Designing a minibinder against 6-carboxy-5,6,7,8-tetrahydropterin synthase

The target is 6-carboxy-5,6,7,8-tetrahydropterin synthase from Nonomuraea.

Target sequence: MTHQIRVRHNFETAHRLPHLAGKCVNLHGHSWWAEVTVQAGRLSEDHTVVEFGAFKKALRAFIDEHLDHGAMLGADDPLAPLRAAHGSKVYLFGEPPYARDLPYPTVEAVAVLLARVAQVVLDDQERAAGATVSRVEVTETHVNAAEFVPRSGRSGEEQALSGASPASGVTP

Starting binder sequence: GKKTKYFTYEGEFKSPKEIFNLVKELMEILKVDPKDEKYVESFEEVVNQLTKAYYSKEKKVELKFTSN

Predicted complex (target, then binder):
């Protein structure tokens, strides 16, 4: 028997993928949506997988601090240091704690990023035994989406992420 | 009245990260404060031009720097 909950968050942020053929080199924005699914084989004593409000609030805090009204750029993208020098919010793909192996902010990479963040948030909260992030879907337009389904058990990268301190709103 | 300056760059970058090093040199040559917000868009356009040239594997780029 499997129990699931889902939370959804929207955010407005820009990105660019200049390494892809035919893509515009200009930074461009989307209205993004992320849907995060948490599952467990059994409920807690409170008959929940995890408390919705606290889980949503912590995940929203990461998004608001790091992604919303900003830009997602590869760490090697020359636009990144220029925008950072002018005080713009920039989240670097290709850097720890969450994106070391994600060099470009593709829709797929954003789904992986948010799955990693959501798992850290979940691990820091009271939850049903065995509760885990089982799926993240990210939508960049009304027709374009990517889905990430984490494997059971954690990789070495996920283990490294559990020790990371994202900016102010999410703690390991 | 916009002010436009042209620069020619010839060569290969070892990585796209090195493009910003060239932009910093341009800021010094033009005697522009890196934090001056009125030049932000102009330097981003230069970065965009060099980024496009890099991924298109162009070895000669005429850079257009326009300020208002």

None of these binders has been made or tested, so every structure and outcome is a computed prediction.

1. With the starting binder as the working design, what do K17->E and F20->L in its first helix do? Result: The design is a far poorer predicted binder, and neither mutation is kept. Binder K17 rests against target D76 and shares a backbone-to-backbone hydrogen bond with it, whereas E17 makes no lasting contact, perhaps because the two acids repel. Binder F20 covers target P78, P81 and L82, but the smaller leucine reaches only the prolines. New contacts from binder P16 to target D76 and from binder T51 to target V25 do not make up the difference.

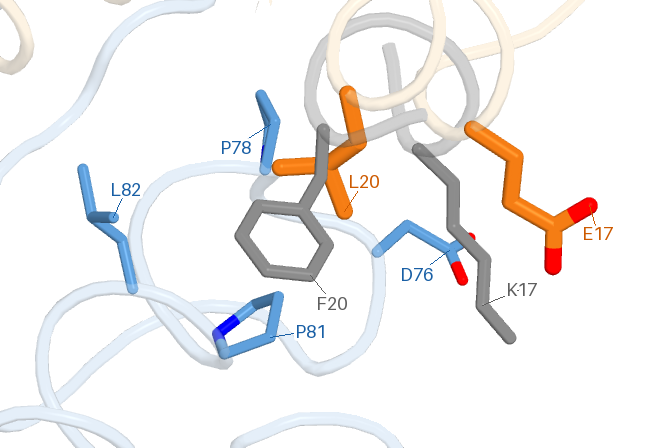
Binder F20->L and K17->E near target D76, P78, P81 and L82, with old side chains gray, new ones orange and target residues blue. Only one of the repeated predictions is pictured each time, with dashes for its possible hydrogen bonds; some don't hold up in repeat predictions, and the text doesn't count them.

2. How does the binder fare with F20->V in the first helix and E44->F in the second? Result: It ranks far lower and is discarded. The model cannot place it reliably on the target. In the working design, E44 lies against target L79 and L82 and forms a salt bridge with target R83. Phenylalanine cannot supply that charge, and valine offers much less surface than the binder's F20 ring, so either mutation could be responsible.

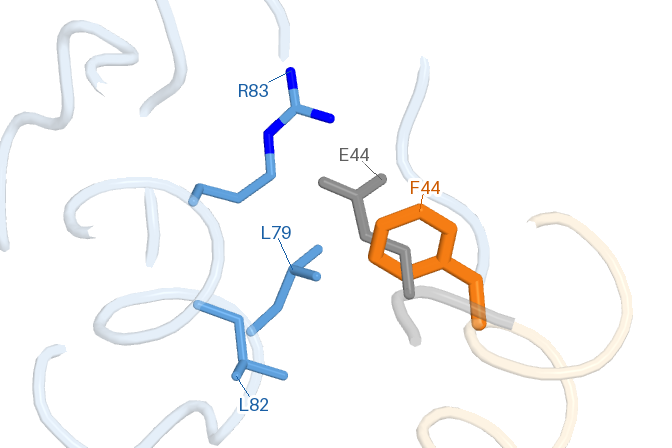
Binder E44->F with target L79, L82 and R83.

3. What follows from N48->E and K52->R, both in the binder's second helix? Result: By the model, this design is much less likely to bind, so the working design stays. Binder N48 hydrogen-bonds to target R16 and N26, and binder K52 leans on target V25. The mutant has no dependable modelled position. Glutamate is longer than asparagine and cannot donate a side-chain hydrogen bond, which may spoil the polar fit, though the arginine could also contribute.

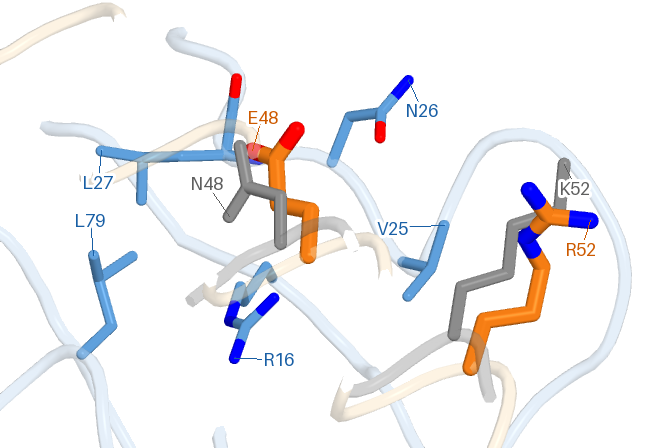
Binder N48->E and K52->R among target R16, V25, N26, L27 and L79.

4. Do the neighbouring first-helix mutations F20->S and N21->D help or hurt? Result: They are predicted to destabilize the complex and are dropped. Binder S20 only grazes target P78 and P81 and no longer reaches L82, while binder position 21 stays clear of the target before and after. Although binder T51 gains a contact with target V25, a small polar serine probably leaves too much of the hydrophobic patch uncovered.

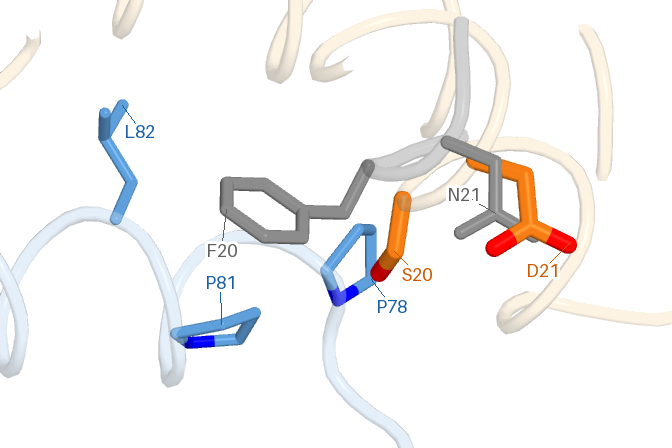
Binder F20->S and N21->D with target P78, P81 and L82.

5. What is the effect of K17->H in the first helix together with V40->T in the second? Result: Predicted binding is much weaker, and the working design is unchanged. Binder H17 still hydrogen-bonds to target D76, but the backbone pairing and close packing of K17 are gone. Binder T40 meets target H86 as valine does, and binder T51 picks up target V25. Position 17 shows the clearer loss, making it the likelier cause.

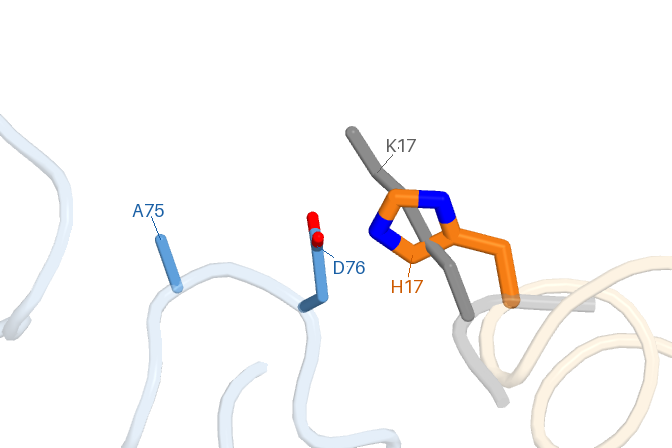
Binder K17->H beside target A75 and D76.

6. How does shortening two second-helix side chains, with V40->A and K52->T, affect the design? Result: It ranks about the same and does not replace the working design. Binder A40 still touches target H86. Binder T52 only brushes target V25, against which the lysine rests, but binder T51 now contacts that valine. Neither original side chain appears essential, unless opposing effects cancel.

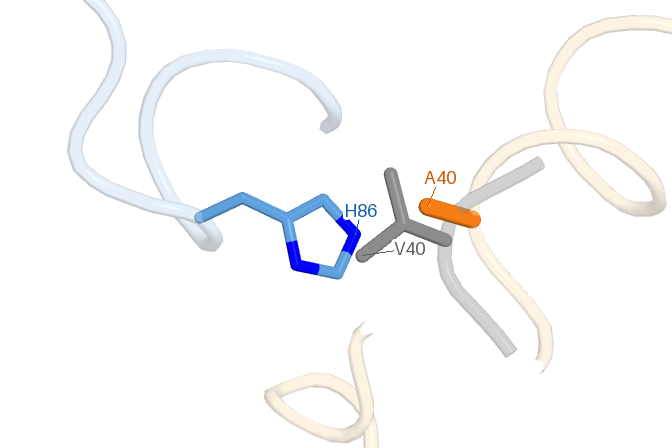
Binder V40->A beside target H86.

7. What happens with E10->T in the binder's first strand and P16->F in its first helix? Result: This is a better predicted binder, and it becomes the working design. Binder P16 only skims target D76 and P78, whereas F16 lies across target P18, D76, D77 and P78. Binder T51 also gains target V25. Since binder position 10 has no steady contact in either form, the likelier source of the gain is the ring bridging two stretches of the target, though it is not tested alone.

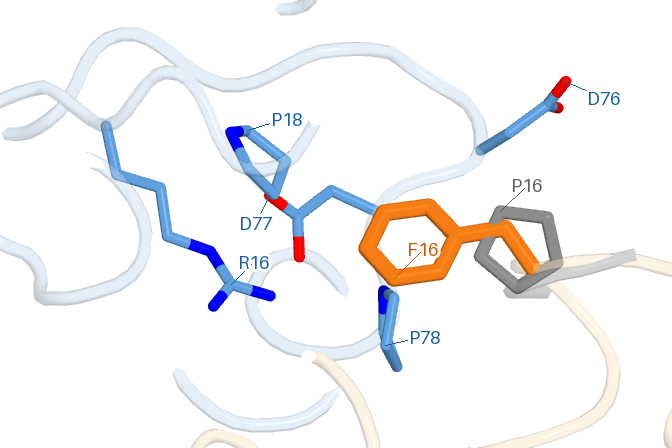
Binder P16->F among target R16, P18, D76, D77 and P78.

8. What do E37->D and E45->D in the binder's second helix change? Result: The design ranks far lower and is set aside. Neither glutamate has a steady hold on the target, and the mutant cannot be positioned with confidence, so contacts do not explain the outcome. Aspartate keeps the charge but favors helices less than glutamate does, which might unsettle a helix carrying much of the interface.

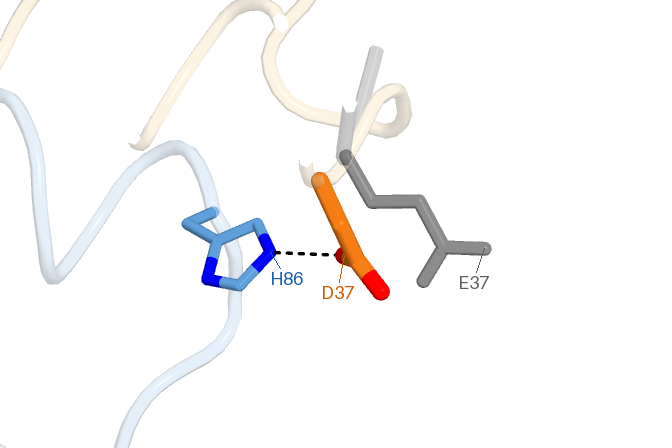
Binder E37->D with target H86.

9. How do two methionines in the second helix, V40->M and F43->M, perform? Result: Together they are predicted to destabilize the complex greatly, and the pair is not kept. Binder M40 adds target L82 to its contact with H86, and binder M43 touches L82 as the phenylalanine does. Binder M27 also gains target L82, and binder P34 settles against target A85 and H86. However, binder K17 loses its backbone bond and packing with target D76, and binder F20 loses L82. The gains at one end of the interface may come at the other end's expense.

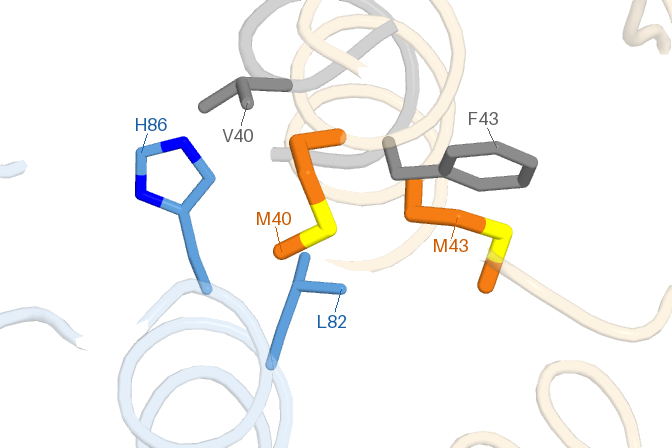
Binder V40->M and F43->M near target L82 and H86.

10. What comes of I19->M in the first helix and T51->M in the second? Result: The model makes binding far less likely, and the working design stands. Binder I19 sits against target P78, while binder T51 hydrogen-bonds to target R16 and nestles against R16 and V25. No reliable arrangement emerges for the mutant. Methionine lacks threonine's hydroxyl, and its length may suit neither site.

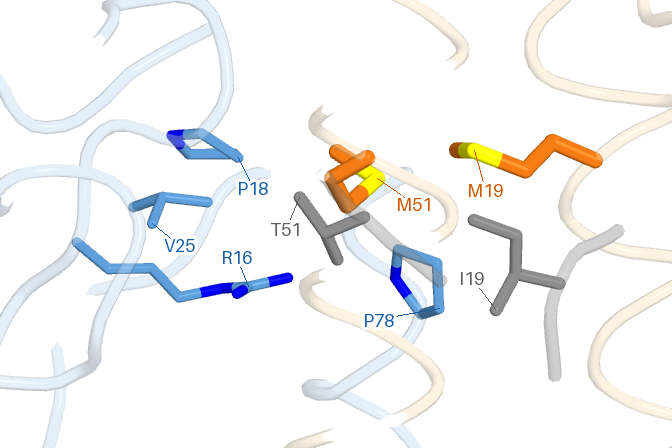
Binder T51->M and I19->M with target R16, P18, V25 and P78.

11. Where does a design with F20->Y in the first helix and V40->M in the second rank? Result: It ranks far below the working design and is discarded. Binder Y20 keeps target P78 and P81 but trades L82 for D76 and D77, while binder M40 touches L82 as well as H86. Binder V23 and K24 gain target P78 and P81, respectively. Binder K17 swaps its backbone bond to target D76 for a salt bridge, and the backbone of binder P34 loses its hydrogen bond to target H86. This suggests a shifted fit, in which added side-chain contacts do not repay the lost bonds.

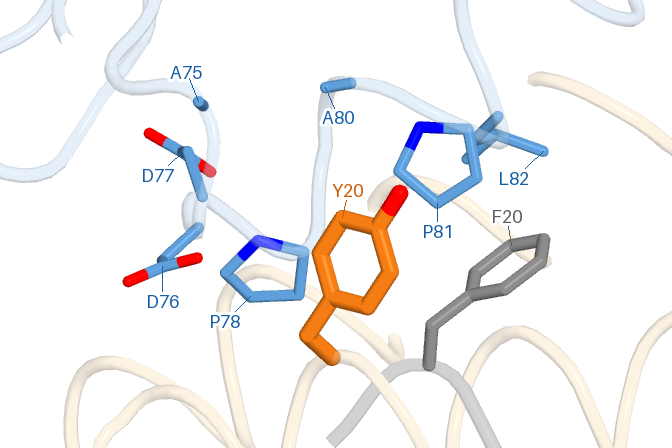
Binder F20->Y among target A75, D76, D77, P78, A80, P81 and L82.

12. What if F20->Y is paired with the second-helix mutation F43->M? Result: The design is predicted to bind more weakly and is not adopted. Binder Y20 again leaves target L82 and picks up D76 and D77, while binder M43 maintains the contact with L82. Binder K24, M27 and P34 gain target P81, L82 and A85, respectively. The backbone bond between binder K17 and target D76 disappears once more, a plausible reason for the decline.

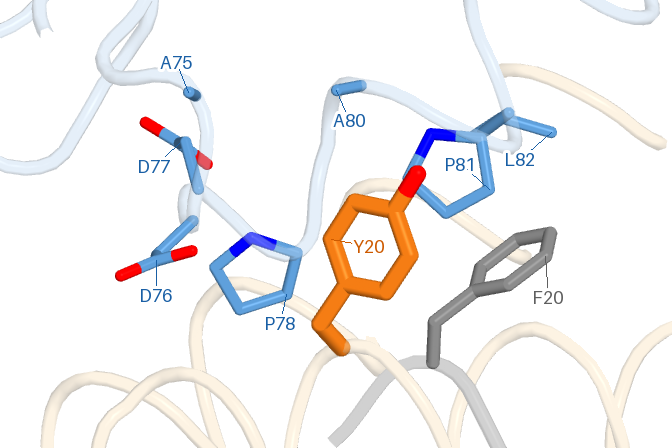
Binder F20->Y with target A75, D76, D77, P78, A80, P81 and L82.

13. How does the binder respond to E28->K in the first helix and E37->D in the second? Result: It becomes a much poorer predicted binder, so both mutations are dropped. Neither original residue steadily contacts the target, and the mutant's placement is too uncertain to offer an explanation. E37->D also appears in design 8, which casts suspicion on it, but the charge reversal at binder position 28 could matter too.

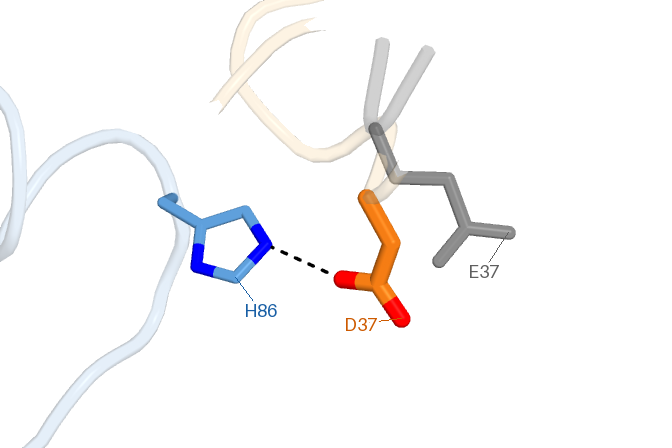
Binder E37->D near target H86.

14. What results from S15->K, in the loop before the first helix, combined with V40->M in the second helix? Result: The pair is predicted to stabilize the complex, and both join the working design. Binder position 15 has no steady target contact before or after. Binder V40 reaches only target H86, whereas M40 extends to L82 and R83, this time with the backbone bonds intact. That reach may help, but M40 also occurs in the low-ranking designs 9 and 11, so its value seems to depend on the accompanying mutations.

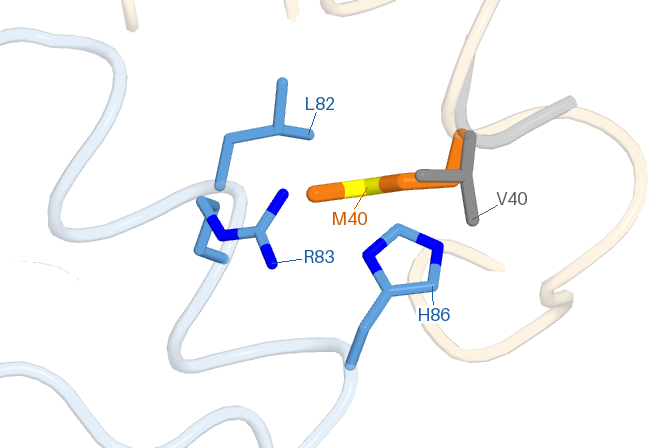
Binder V40->M with target L82, R83 and H86.

15. How do I19->V in the first helix and D36->V in the loop between the helices affect the ranking? Result: The design falls far lower, leaving the working design as it is. Binder I19 contacts target P78, and binder D36 only just reaches target H86. The model finds no trustworthy placement for the mutant. Valine may be too short to meet P78, or losing the aspartate may disturb the binder's loop.

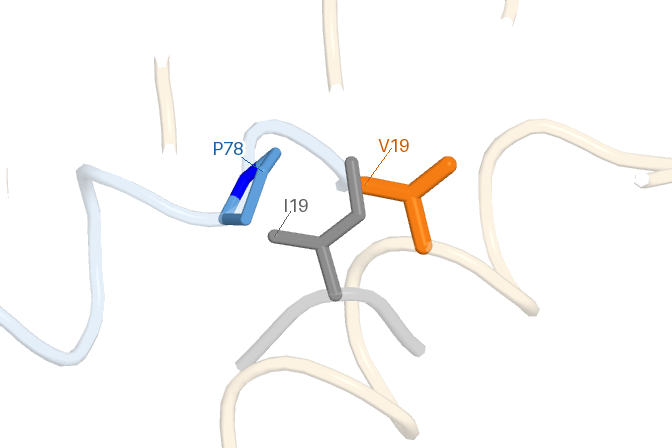
Binder I19->V beside target P78.

16. What is predicted for I19->T in the first helix with T51->Y in the second? Result: Binding is expected to be much weaker, and neither mutation is carried forward. The mutant's position is uncertain, so only the old contacts offer clues. Threonine puts a polar group where binder I19 meets target P78. Tyrosine may be too bulky for the space among target R16, P18 and V25, where binder T51 fits and hydrogen-bonds to R16.

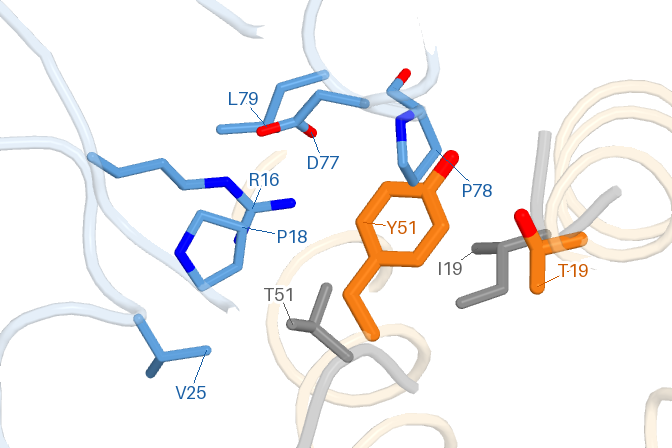
Binder T51->Y and I19->T, laid onto the earlier design's pose, with target R16, P18, V25, D77, P78 and L79.

17. Do E37->I and Y55->Q, at opposite ends of the second helix, raise or lower the design's prospects? Result: By the model it is far less likely to bind, and it is discarded. Binder Y55 lies against target P18 and H19, while binder E37 only brushes target H86. No convincing complex emerges for the mutant. Losing an aromatic ring against proline and histidine is a plausible cause, although every design that replaces binder E37 has also fared badly.

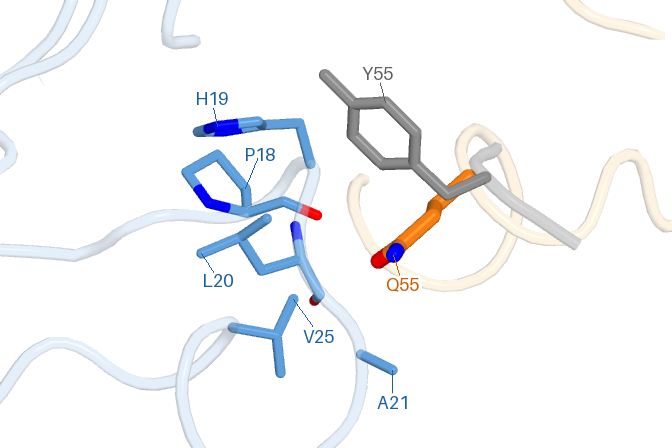
Binder Y55->Q, laid onto the earlier design's pose, with target P18, H19, L20, A21 and V25.

18. What do F20->M and M27->Q, both in the first helix, do to the complex? Result: They are predicted to destabilize it, so the working design stays. Binder M20 holds target P78 and P81 but exchanges L82 for D76 and D77, and binder Q27, like the methionine, only grazes L82. Binder E44 gains packing against target R83, yet binder K17 loses its backbone bond to target D76. The resemblance to designs 11 and 12 suggests a similar unfavorable shift.

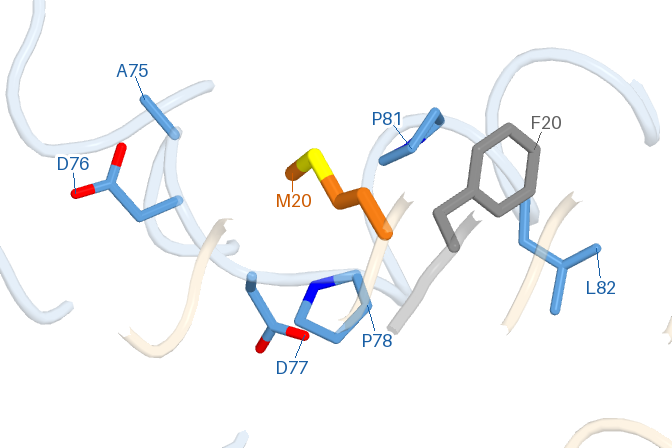
Binder F20->M among target A75, D76, D77, P78, P81 and L82.

19. How do F20->Y in the first helix and F43->M in the second fare on the current working design? Result: The design is predicted to bind more tightly, and both mutations are kept. Binder Y20 retains all of phenylalanine's partners, target P78, P81 and L82. Binder M43 preserves the contact with L82, binder M27 now rests against it too, and binder K17 keeps its backbone bond. The same pair ranks lower in design 12, which lacks binder K15 and M40, so one or both of those residues apparently let it fit without disturbing the interface.

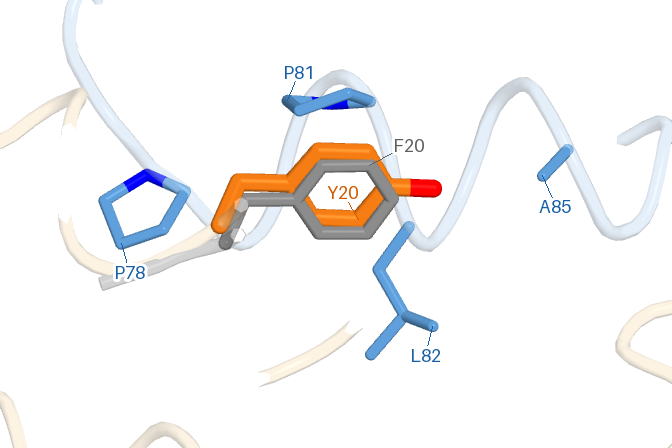
Binder F20->Y with target P78, P81, L82 and A85.

Design 19 is the best overall. It carries E10->T, S15->K, P16->F, F20->Y, V40->M and F43->M, ranks far higher than the starting binder, and has a confidently predicted interface.

Final binder sequence: GKKTKYFTYTGEFKKFKEIYNLVKELMEILKVDPKDEKYMESMEEVVNQLTKAYYSKEKKVELKFTSN

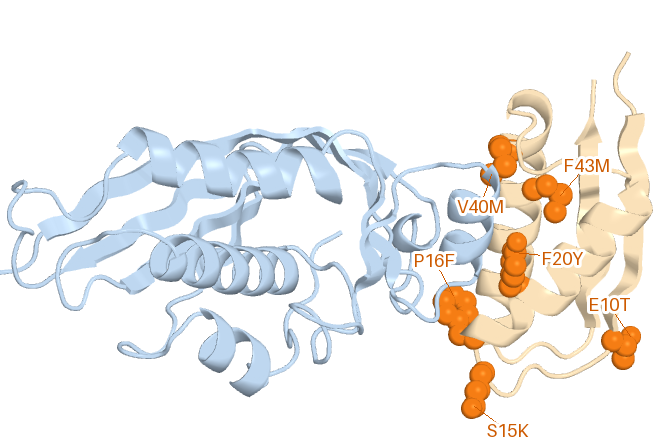
The whole final complex, with the target pale blue, the binder pale orange and the side chains that differ from the start as orange spheres.

The predictions favor a binder that covers target P78, L79, P81 and L82 with largely nonpolar side chains: an aromatic ring at binder position 20, isoleucine at 19, valine at 47 and methionines at 27, 40 and 43. Binder Y20, M40 and M43 are favored together alongside K15, although each pair of them ranks lower without it and the third. Further rings suit binder position 16, spanning target P18 and P78, and position 55, against target P18 and H19.

The favored polar contacts are the backbone bonds from binder K17 to target D76 and from binder P34 to target H86, the salt bridge from binder E44 to target R83, and hydrogen bonds from the compact binder residues N48 and T51 to target R16, with N48 also reaching target N26.

Because the mutations come in pairs, the warnings are inferences. The predictions disfavor small or nonaromatic residues at binder position 20, bulky ones at 51, and replacement of I19 or E37. Above all, they disfavor giving up the backbone bond to target D76, even in exchange for more contact elsewhere.